Side-chain changes in a minibinder against a Nocardia STAS domain-containing protein

The surface that the binder covers on this STAS domain-containing protein from Nocardia is mostly helical, with adjoining loops, and mixes hydrophobic side chains with charged ones. The 75-residue minibinder meets it with helices 1 and 4. All structures and outcomes here come from computation, and none was measured by experiment.

Target sequence: MANQVSPRRPRMSRRLLSHNHPPSNTGVFAHGQLRIRGETPRPGLRLLTVLGELDLATSPLLDRVVRDSERIPAMVVDMSEVAFLGFAGVDVLVRAAERADDGRRRFAVVVSTRPTQRAFELTGAYAWIGCYPRLDMALRAVAE

Starting binder sequence: SKRKRRRRLVDMILFYIERQYGGDPSPYFNALANAESPEEIERALREIGEEFGIPPAVLEDAIEYMKEVLEEEQQ

Predicted starting complex, target first:
């Protein structure tokens, strides 16, 4: 676990779920200036909502949360609230997209802000990642 | 593989530098892709920074992450 949070992690995702509706595995993961909200809006789809900064110190958290969710066949990473995206964050996402392609999983990223669009343009990351300007478009893309 | 990861990262960094700051940093590809020590990575990226006028924050981001990737490869 990253050392910039308290020794105890928030237990947001440990609630017991009712068996009378689709499971929801909602949790919040945090390290430094990065927050990730994980949800399972429906069976077979993982939504990760990312807030804050993705740099050398914080990007390992995103990598871990993504990898822990890769048993689920579809994933959307929503970057709409990301304020900074460095090379480490781009690399995590490109590698996640590559693993998804190799494993025949569906993977999309919401890229809706200028800083994240610019980072993807300048690194050429769009060549490796299915990116969409809105969440509803990304969700539709991975539903198929 | 770890070698494909590093080569792709080097491509992304050099592409970023070319598009954002101009010039042709491609001659540095092999020095970065084949570096075996953190010192080799830092030397190559600092030469790029001097030649192409890269802002310190961008340069340090690239240096720190490439050192991390090298360290992971050697574990």

Binder helix 1 runs from the target's Asp91, Arg95 and Glu98, across Val90, Val94 and Trp128, to Leu122 and Thr123. Helix 4 lies by the target's Leu56, and both helices reach its Phe87. Each step alters the incumbent, the best design so far, and is compared with it. All changes are in the binder.

The first step is p.Ala62Leu + p.Glu64Ser, in helix 4, where Ala62 rests against target Phe87 and Glu64 grazes target Leu56. The variant's predicted binding falls far short of the incumbent's. Leu62 and Ser64 keep the same partners, so the contacts do not explain the loss, although leucine may be too bulky so close to the Phe87 ring.

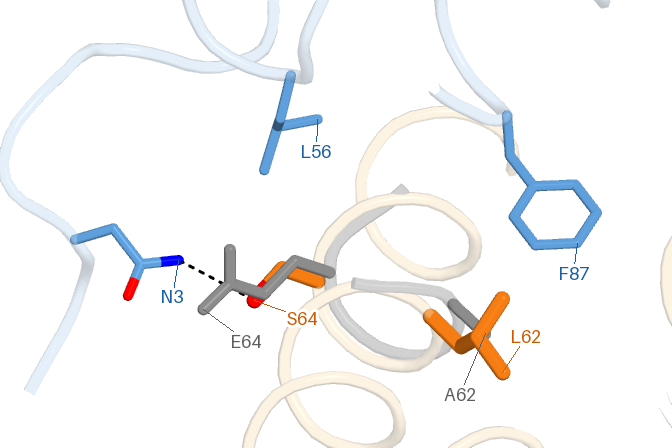
p.Ala62Leu + p.Glu64Ser near target Leu56 and Phe87, with the old binder laid onto the new pose, old side chains gray, new ones orange and target residues blue. The close-ups each come from a single predicted structure, whose polar contacts are dashed; some don't hold up in repeat predictions, and the text doesn't count them.

Next comes p.Arg8Lys + p.Met12Ile, in helix 1. Arg8 lies against target Val94 and Trp128 and forms a salt bridge with Glu98, while Met12 contacts target Val90, Asp91 and Thr123. Interaction with the target is predicted to be strongly disfavoured. The variant cannot be placed reliably on the target. Lysine keeps the charge but lacks arginine's flat guanidinium group, and branched isoleucine lacks methionine's flexible reach; either could matter.

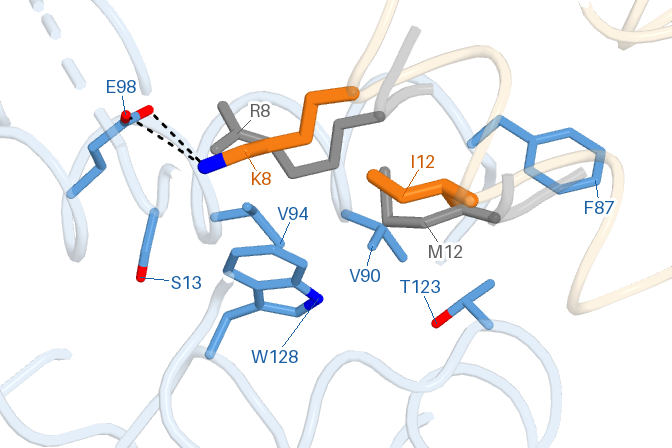
p.Arg8Lys + p.Met12Ile with target Val90, Val94, Glu98, Thr123 and Trp128.

In p.Arg5Lys + p.Leu9Glu, also in helix 1, the original Arg5 forms a salt bridge with target Asp91 and lies against the like-charged Arg95; Leu9 has no lasting target contact. Modelled binding drops sharply. The binder's position becomes uncertain. Lysine may bridge less well, or Glu9 may bring unwelcome negative charge toward Asp91.

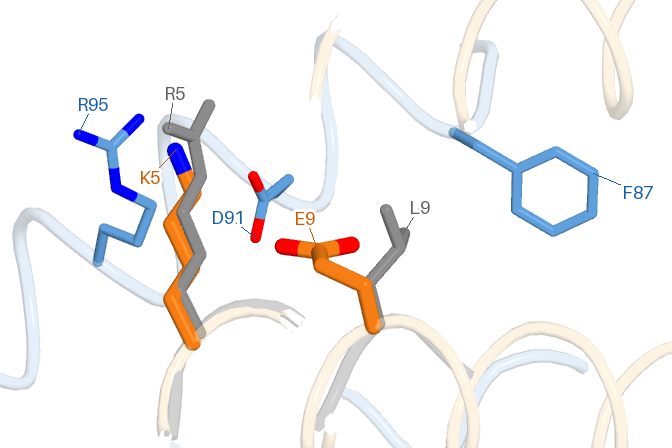
p.Arg5Lys + p.Leu9Glu, laid onto the earlier pose, with target Phe87, Asp91 and Arg95.

The following step is p.Asp11Arg + p.Tyr65Ser. Asp11, in helix 1, makes no regular target contact, whereas Tyr65, in helix 4, contacts target Leu56, Phe87, Ala88 and Asp91 and hydrogen-bonds to Asp91. The pair is predicted to make the binder stickier, and the variant becomes the incumbent. Arg11 is also uninvolved, Ser65 only brushes Leu56, Phe87 and Ala88, and binder Arg5 now lies against Asp91 as well as bridging to it. Removing the ring may ease crowding, but the altered charge at position 11 could also contribute.

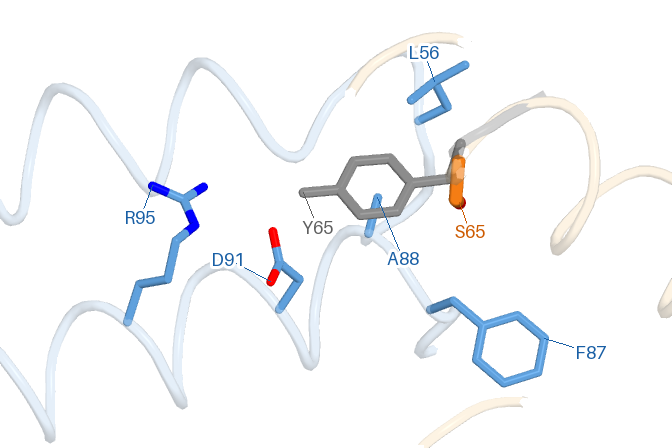
p.Tyr65Ser with target Leu56, Phe87, Ala88, Asp91 and Arg95.

With p.Arg5Asn + p.Arg8Val, the binder gives up the arginines that bridge to target Asp91 and Glu98. Computed binding declines steeply. No dependable arrangement of the complex emerges, plausibly because short, neutral side chains can replace neither salt bridge.

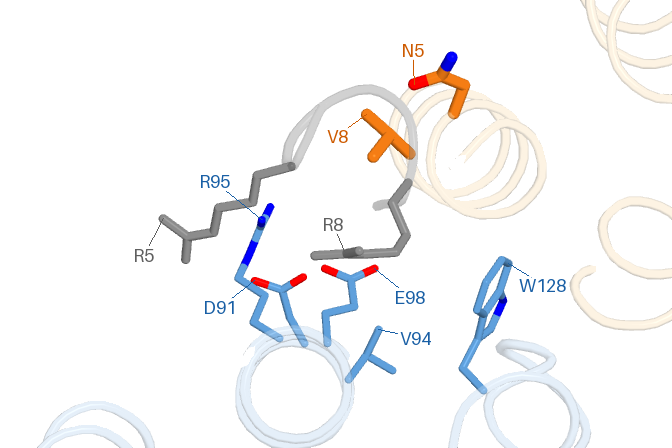
p.Arg5Asn + p.Arg8Val with target Asp91, Val94, Arg95, Glu98 and Trp128.

The pair p.Arg5Trp + p.Ala62Lys replaces the arginine at target Asp91 and Arg95 and the alanine against target Phe87. In predicted binding, the variant greatly underperforms the incumbent. Its placement is unresolved. Tryptophan cannot form a salt bridge, and lysine puts length and charge beside a hydrophobic ring, so both changes are suspect.

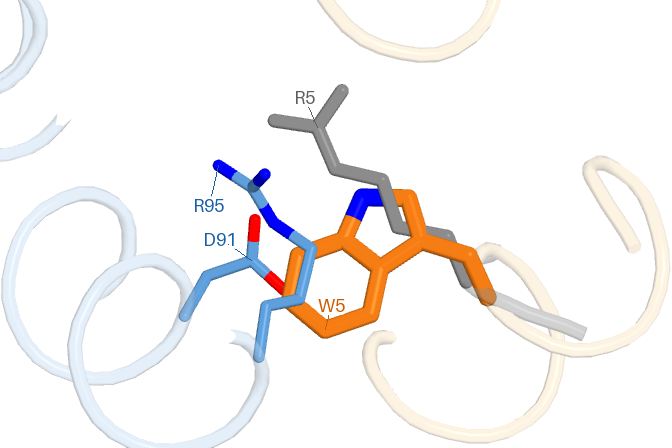
p.Arg5Trp, laid onto the earlier pose, with target Asp91 and Arg95.

The single change p.Phe15Trp enlarges a helix 1 ring that sits against target Thr123 and Gly124. Interaction is expected to be heavily disfavoured. The binder no longer docks in a well-defined way, which suggests that this edge of the site has no room for the larger indole.

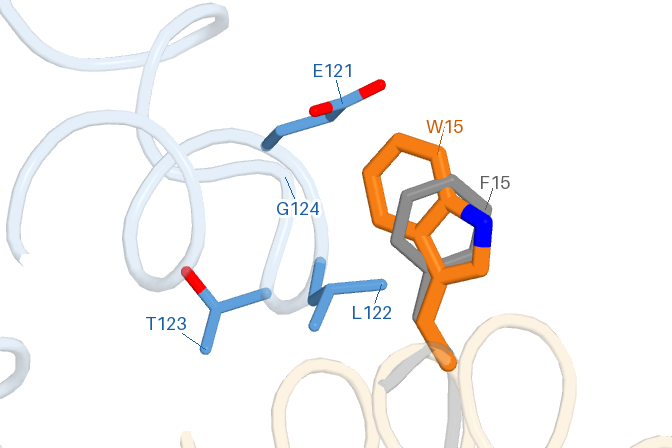
p.Phe15Trp with target Glu121, Leu122, Thr123 and Gly124.

In p.Ile48Val + p.Glu68Gln, Ile48 belongs to helix 3 and has no sustained target contact, while Glu68, in helix 4, lies against target Leu56. Modelled binding rises, and both changes pass into the incumbent. Gln68 keeps the Leu56 contact, Val48 stays out of the interface, and binder Arg5 loses its extra packing against Asp91 but keeps the salt bridge. A neutral amide may suit leucine better than a carboxylate does, though the contacts show no clear cause and neither change is tested alone.

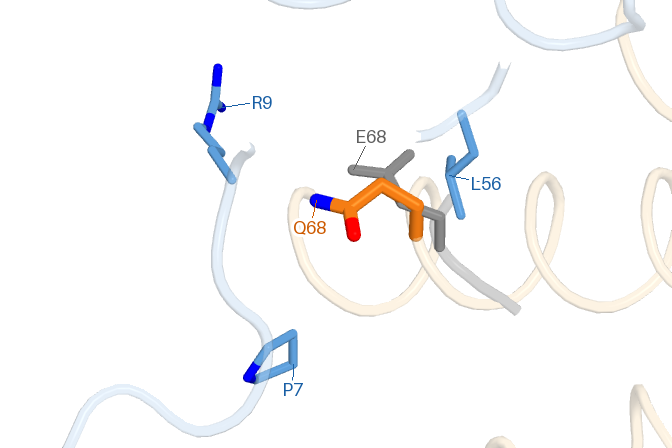
p.Glu68Gln with target Pro7, Arg9 and Leu56.

The next pair, p.Arg5Gln + p.Glu64Arg, replaces the salt-bridge partner of target Asp91 and the glutamate that skims target Leu56. It is predicted to leave the binder far less sticky. The complex has no trustworthy geometry. Loss of the bridge is a plausible cause, but the charge reversal at position 64 cannot be excluded.

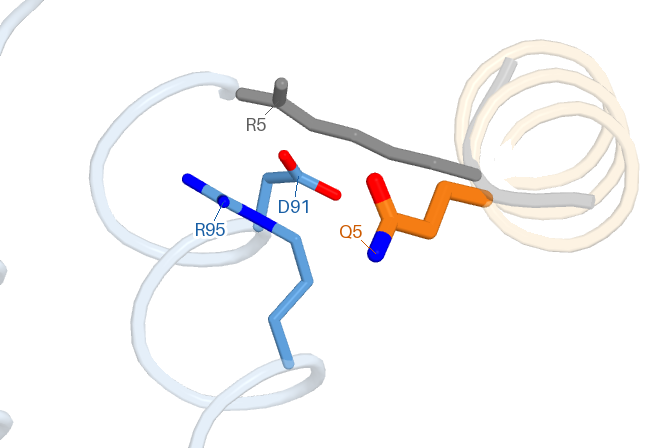
p.Arg5Gln with target Asp91 and Arg95.

The changes p.Arg8Ile + p.Ala62Arg alter the arginine spanning target Val94, Trp128 and Glu98 and the alanine beside target Phe87. When they enter the incumbent, computed binding declines severely. How the variant would sit is unclear. Isoleucine cannot pair with Glu98, and arginine may crowd the place that a methyl group occupied.

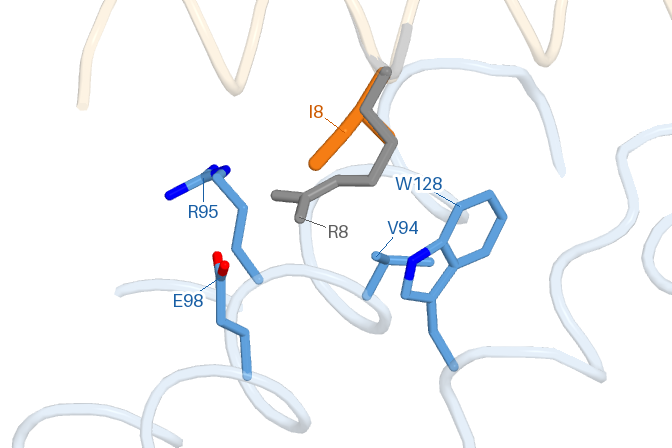
p.Arg8Ile, laid onto the earlier pose, with target Val94, Arg95, Glu98 and Trp128.

In p.Tyr16Arg + p.Glu72Gln, the original Tyr16 of helix 1 contacts target Phe87, Leu122 and Thr123, and its backbone hydrogen-bonds to that of Leu122. Glu72, in helix 4, has no stable target partner. Predicted binding trails the incumbent's by a wide margin. No convincing docking is found. The likelier cause is the exchange of an aromatic ring for a charge among largely hydrophobic neighbours, although this step does not isolate it.

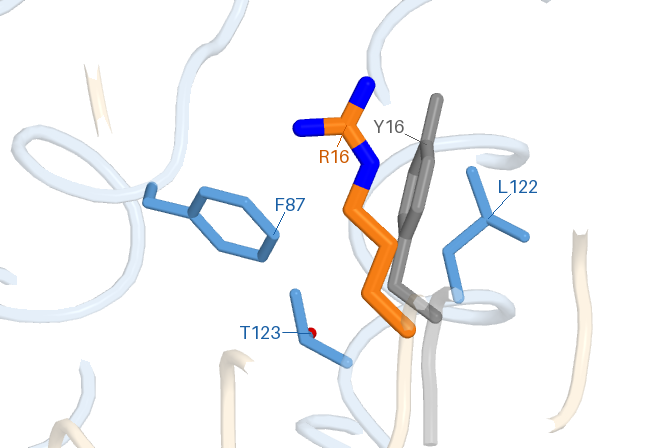
p.Tyr16Arg with target Phe87, Leu122 and Thr123.

The change p.Phe15Asn acts on a ring that, in the present incumbent, only lightly touches target Leu122 and Thr123. Interaction is predicted to be favoured, and Asn15 is carried forward. The asparagine settles against Thr123 and hydrogen-bonds to its backbone. Together with the tryptophan result, this suggests that a compact polar group suits the position better than aromatic bulk.

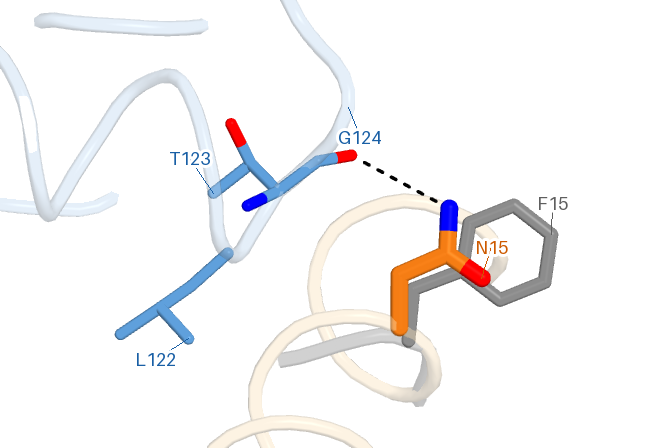
p.Phe15Asn with target Leu122, Thr123 and Gly124.

The next change, p.Asp61Tyr, replaces a helix 4 aspartate that lies against target Gly86 and Phe87 and hydrogen-bonds to the Phe87 backbone. Modelled binding falls steeply. The binder's location becomes doubtful. Phe87 sits at the start of a target helix, where a short carboxylate is well suited to accept a hydrogen bond from an exposed backbone amide; tyrosine is probably too large to do the same.

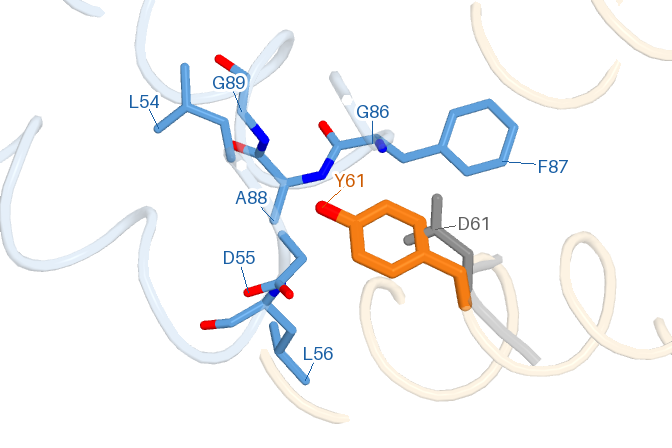
p.Asp61Tyr, laid onto the earlier pose, with target Leu56, Gly86, Phe87 and Ala88.

On its own, p.Arg8Leu removes the arginine that contacts target Val94 and Trp128 and pairs with Glu98. It is predicted to make the binder less sticky, a clear loss but milder than those of the paired changes at this position. Leu8 still meets Trp128, but the Val94 contact and the salt bridge are gone. Hydrophobic contact thus appears to replace only part of what arginine supplies.

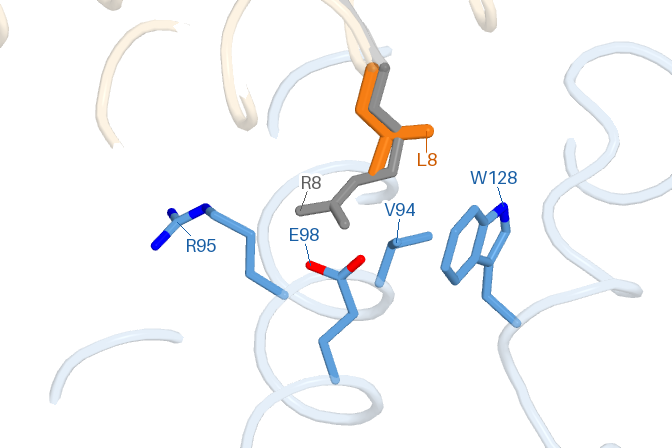
p.Arg8Leu with target Val94, Arg95, Glu98 and Trp128.

In p.Arg5Glu + p.Val58Trp, the arginine bridging to target Asp91 is exchanged along with a helix 4 valine at the fringe of target Phe87. Computed binding declines drastically. The variant finds no settled position. Glutamate could be repelled by Asp91, and tryptophan could overfill the space near Phe87.

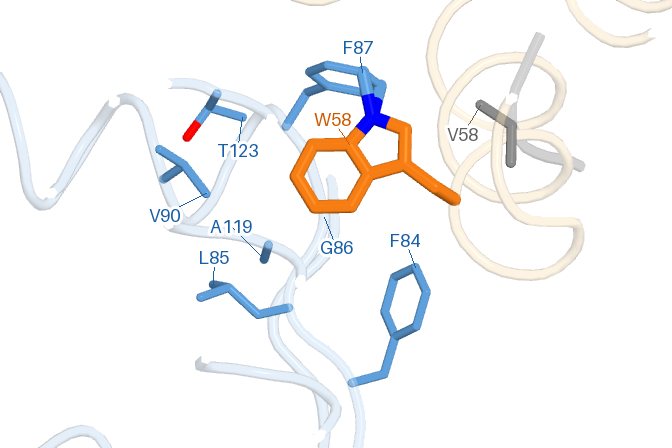
p.Val58Trp with target Phe84, Gly86, Phe87, Val90 and Thr123.

The change p.Tyr16Asp takes the ring away from target Phe87, Leu122 and Thr123. The variant's predicted binding is far below the incumbent's. Its orientation on the target is undetermined. Since this change stands alone, and the arginine variant also fares badly, the site appears to favour an aromatic surface over a charge of either sign.

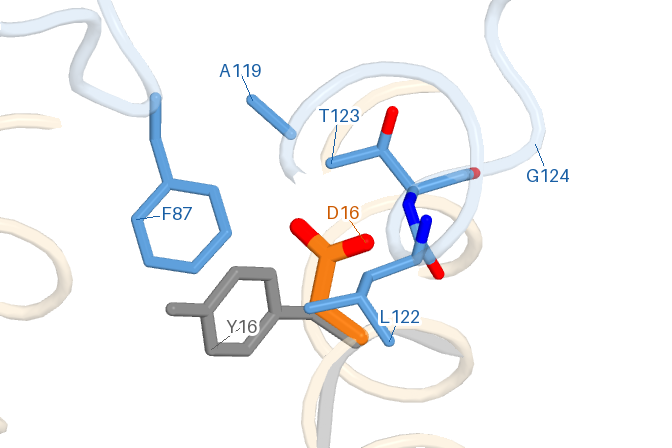
p.Tyr16Asp, laid onto the earlier pose, with target Phe87, Ala119, Leu122 and Thr123.

The pair p.Asp61Lys + p.Ala62Val alters neighbours that both touch target Phe87, with Asp61 also contacting Gly86 and bonding to the Phe87 backbone. Interaction is expected to be strongly disfavoured. No reliable complex results. Lysine's side chain cannot accept the backbone hydrogen bond, consistent with the tyrosine result, and valine adds branching that may crowd the ring.

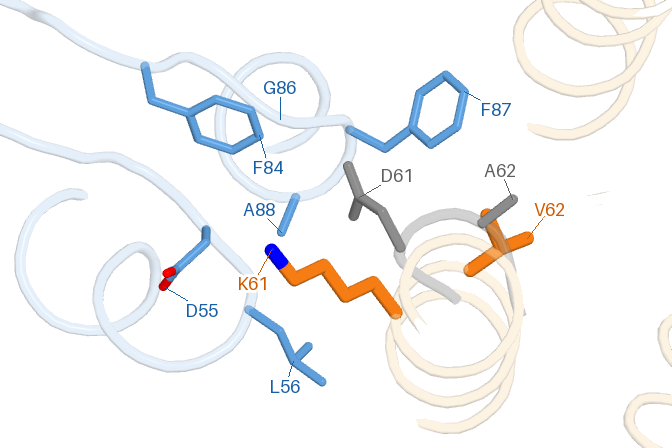
p.Asp61Lys + p.Ala62Val with target Leu56, Gly86, Phe87 and Ala88.

In p.Arg5Glu + p.Arg19Leu, Arg5 starts out paired with target Asp91, while Arg19, further along helix 1, hydrogen-bonds to the backbone of target Glu121 and lies against Leu122. Modelled binding drops sharply. Glu5 bridges to target Arg95 instead but comes close to the like-charged Glu98, and Leu19 keeps only the Leu122 contact. Elsewhere in the binder, Arg8 nears target Arg95, Leu9 meets Asp91, and Asn15 loses its hold on Thr123. The new bridge seems not to offset the lost bonds and like-charge encounters.

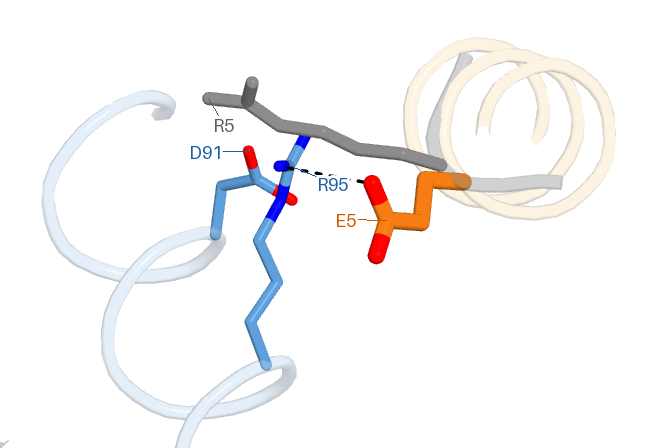
p.Arg5Glu with target Asp91 and Arg95.

The best design overall carries p.Asp11Arg + p.Phe15Asn + p.Ile48Val + p.Tyr65Ser + p.Glu68Gln. Its predicted binding is far better than that of the starting design, and its interface is modelled with confidence.

Final binder sequence: SKRKRRRRLVRMILNYIERQYGGDPSPYFNALANAESPEEIERALREVGEEFGIPPAVLEDAIESMKQVLEEEQQ

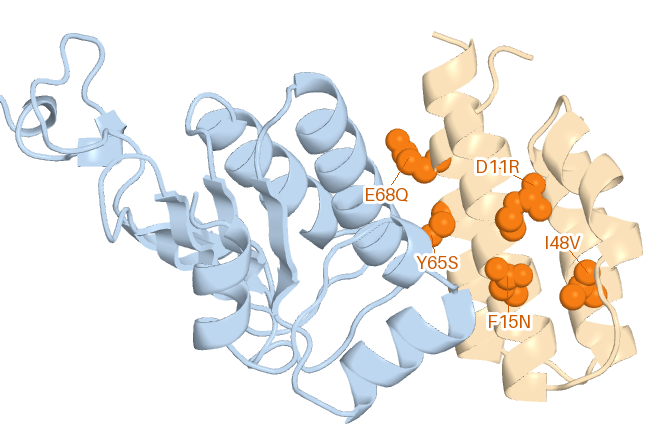
The final complex, with the target pale blue, the binder pale orange and side chains that differ from the start as orange spheres.

For this target, the predictions favour positive charge early in binder helix 1. Arg5 pairs with target Asp91, and Lys4 and Arg8 pair with Glu98, with Arg8 also covering Val94 and Trp128. Further along, they favour an aromatic side chain at position 16 against target Phe87, Leu122 and Thr123, and a compact hydrogen-bonding one at position 15 for the Thr123 backbone. Binder Met12 and Ile13 supply hydrophobic contact, while Arg19 and Gln20 hydrogen-bond to the target's Glu121 backbone and Arg118, respectively, though none of these four is tested alone.

In helix 4, the predictions favour a short hydrogen-bond acceptor, Asp61, at the target's Phe87 backbone and a small Ala62 beside its ring. Ser65 and neutral Gln68, near target Leu56, belong to improved designs but share the credit with their companion changes. The predictions argue against tryptophan at position 15, charge at 16, bulk at 61 and removal of Arg8. Replacing Arg5 or enlarging Ala62 also accompanies a large predicted loss every time, but always alongside a second change, so those cautions are less certain.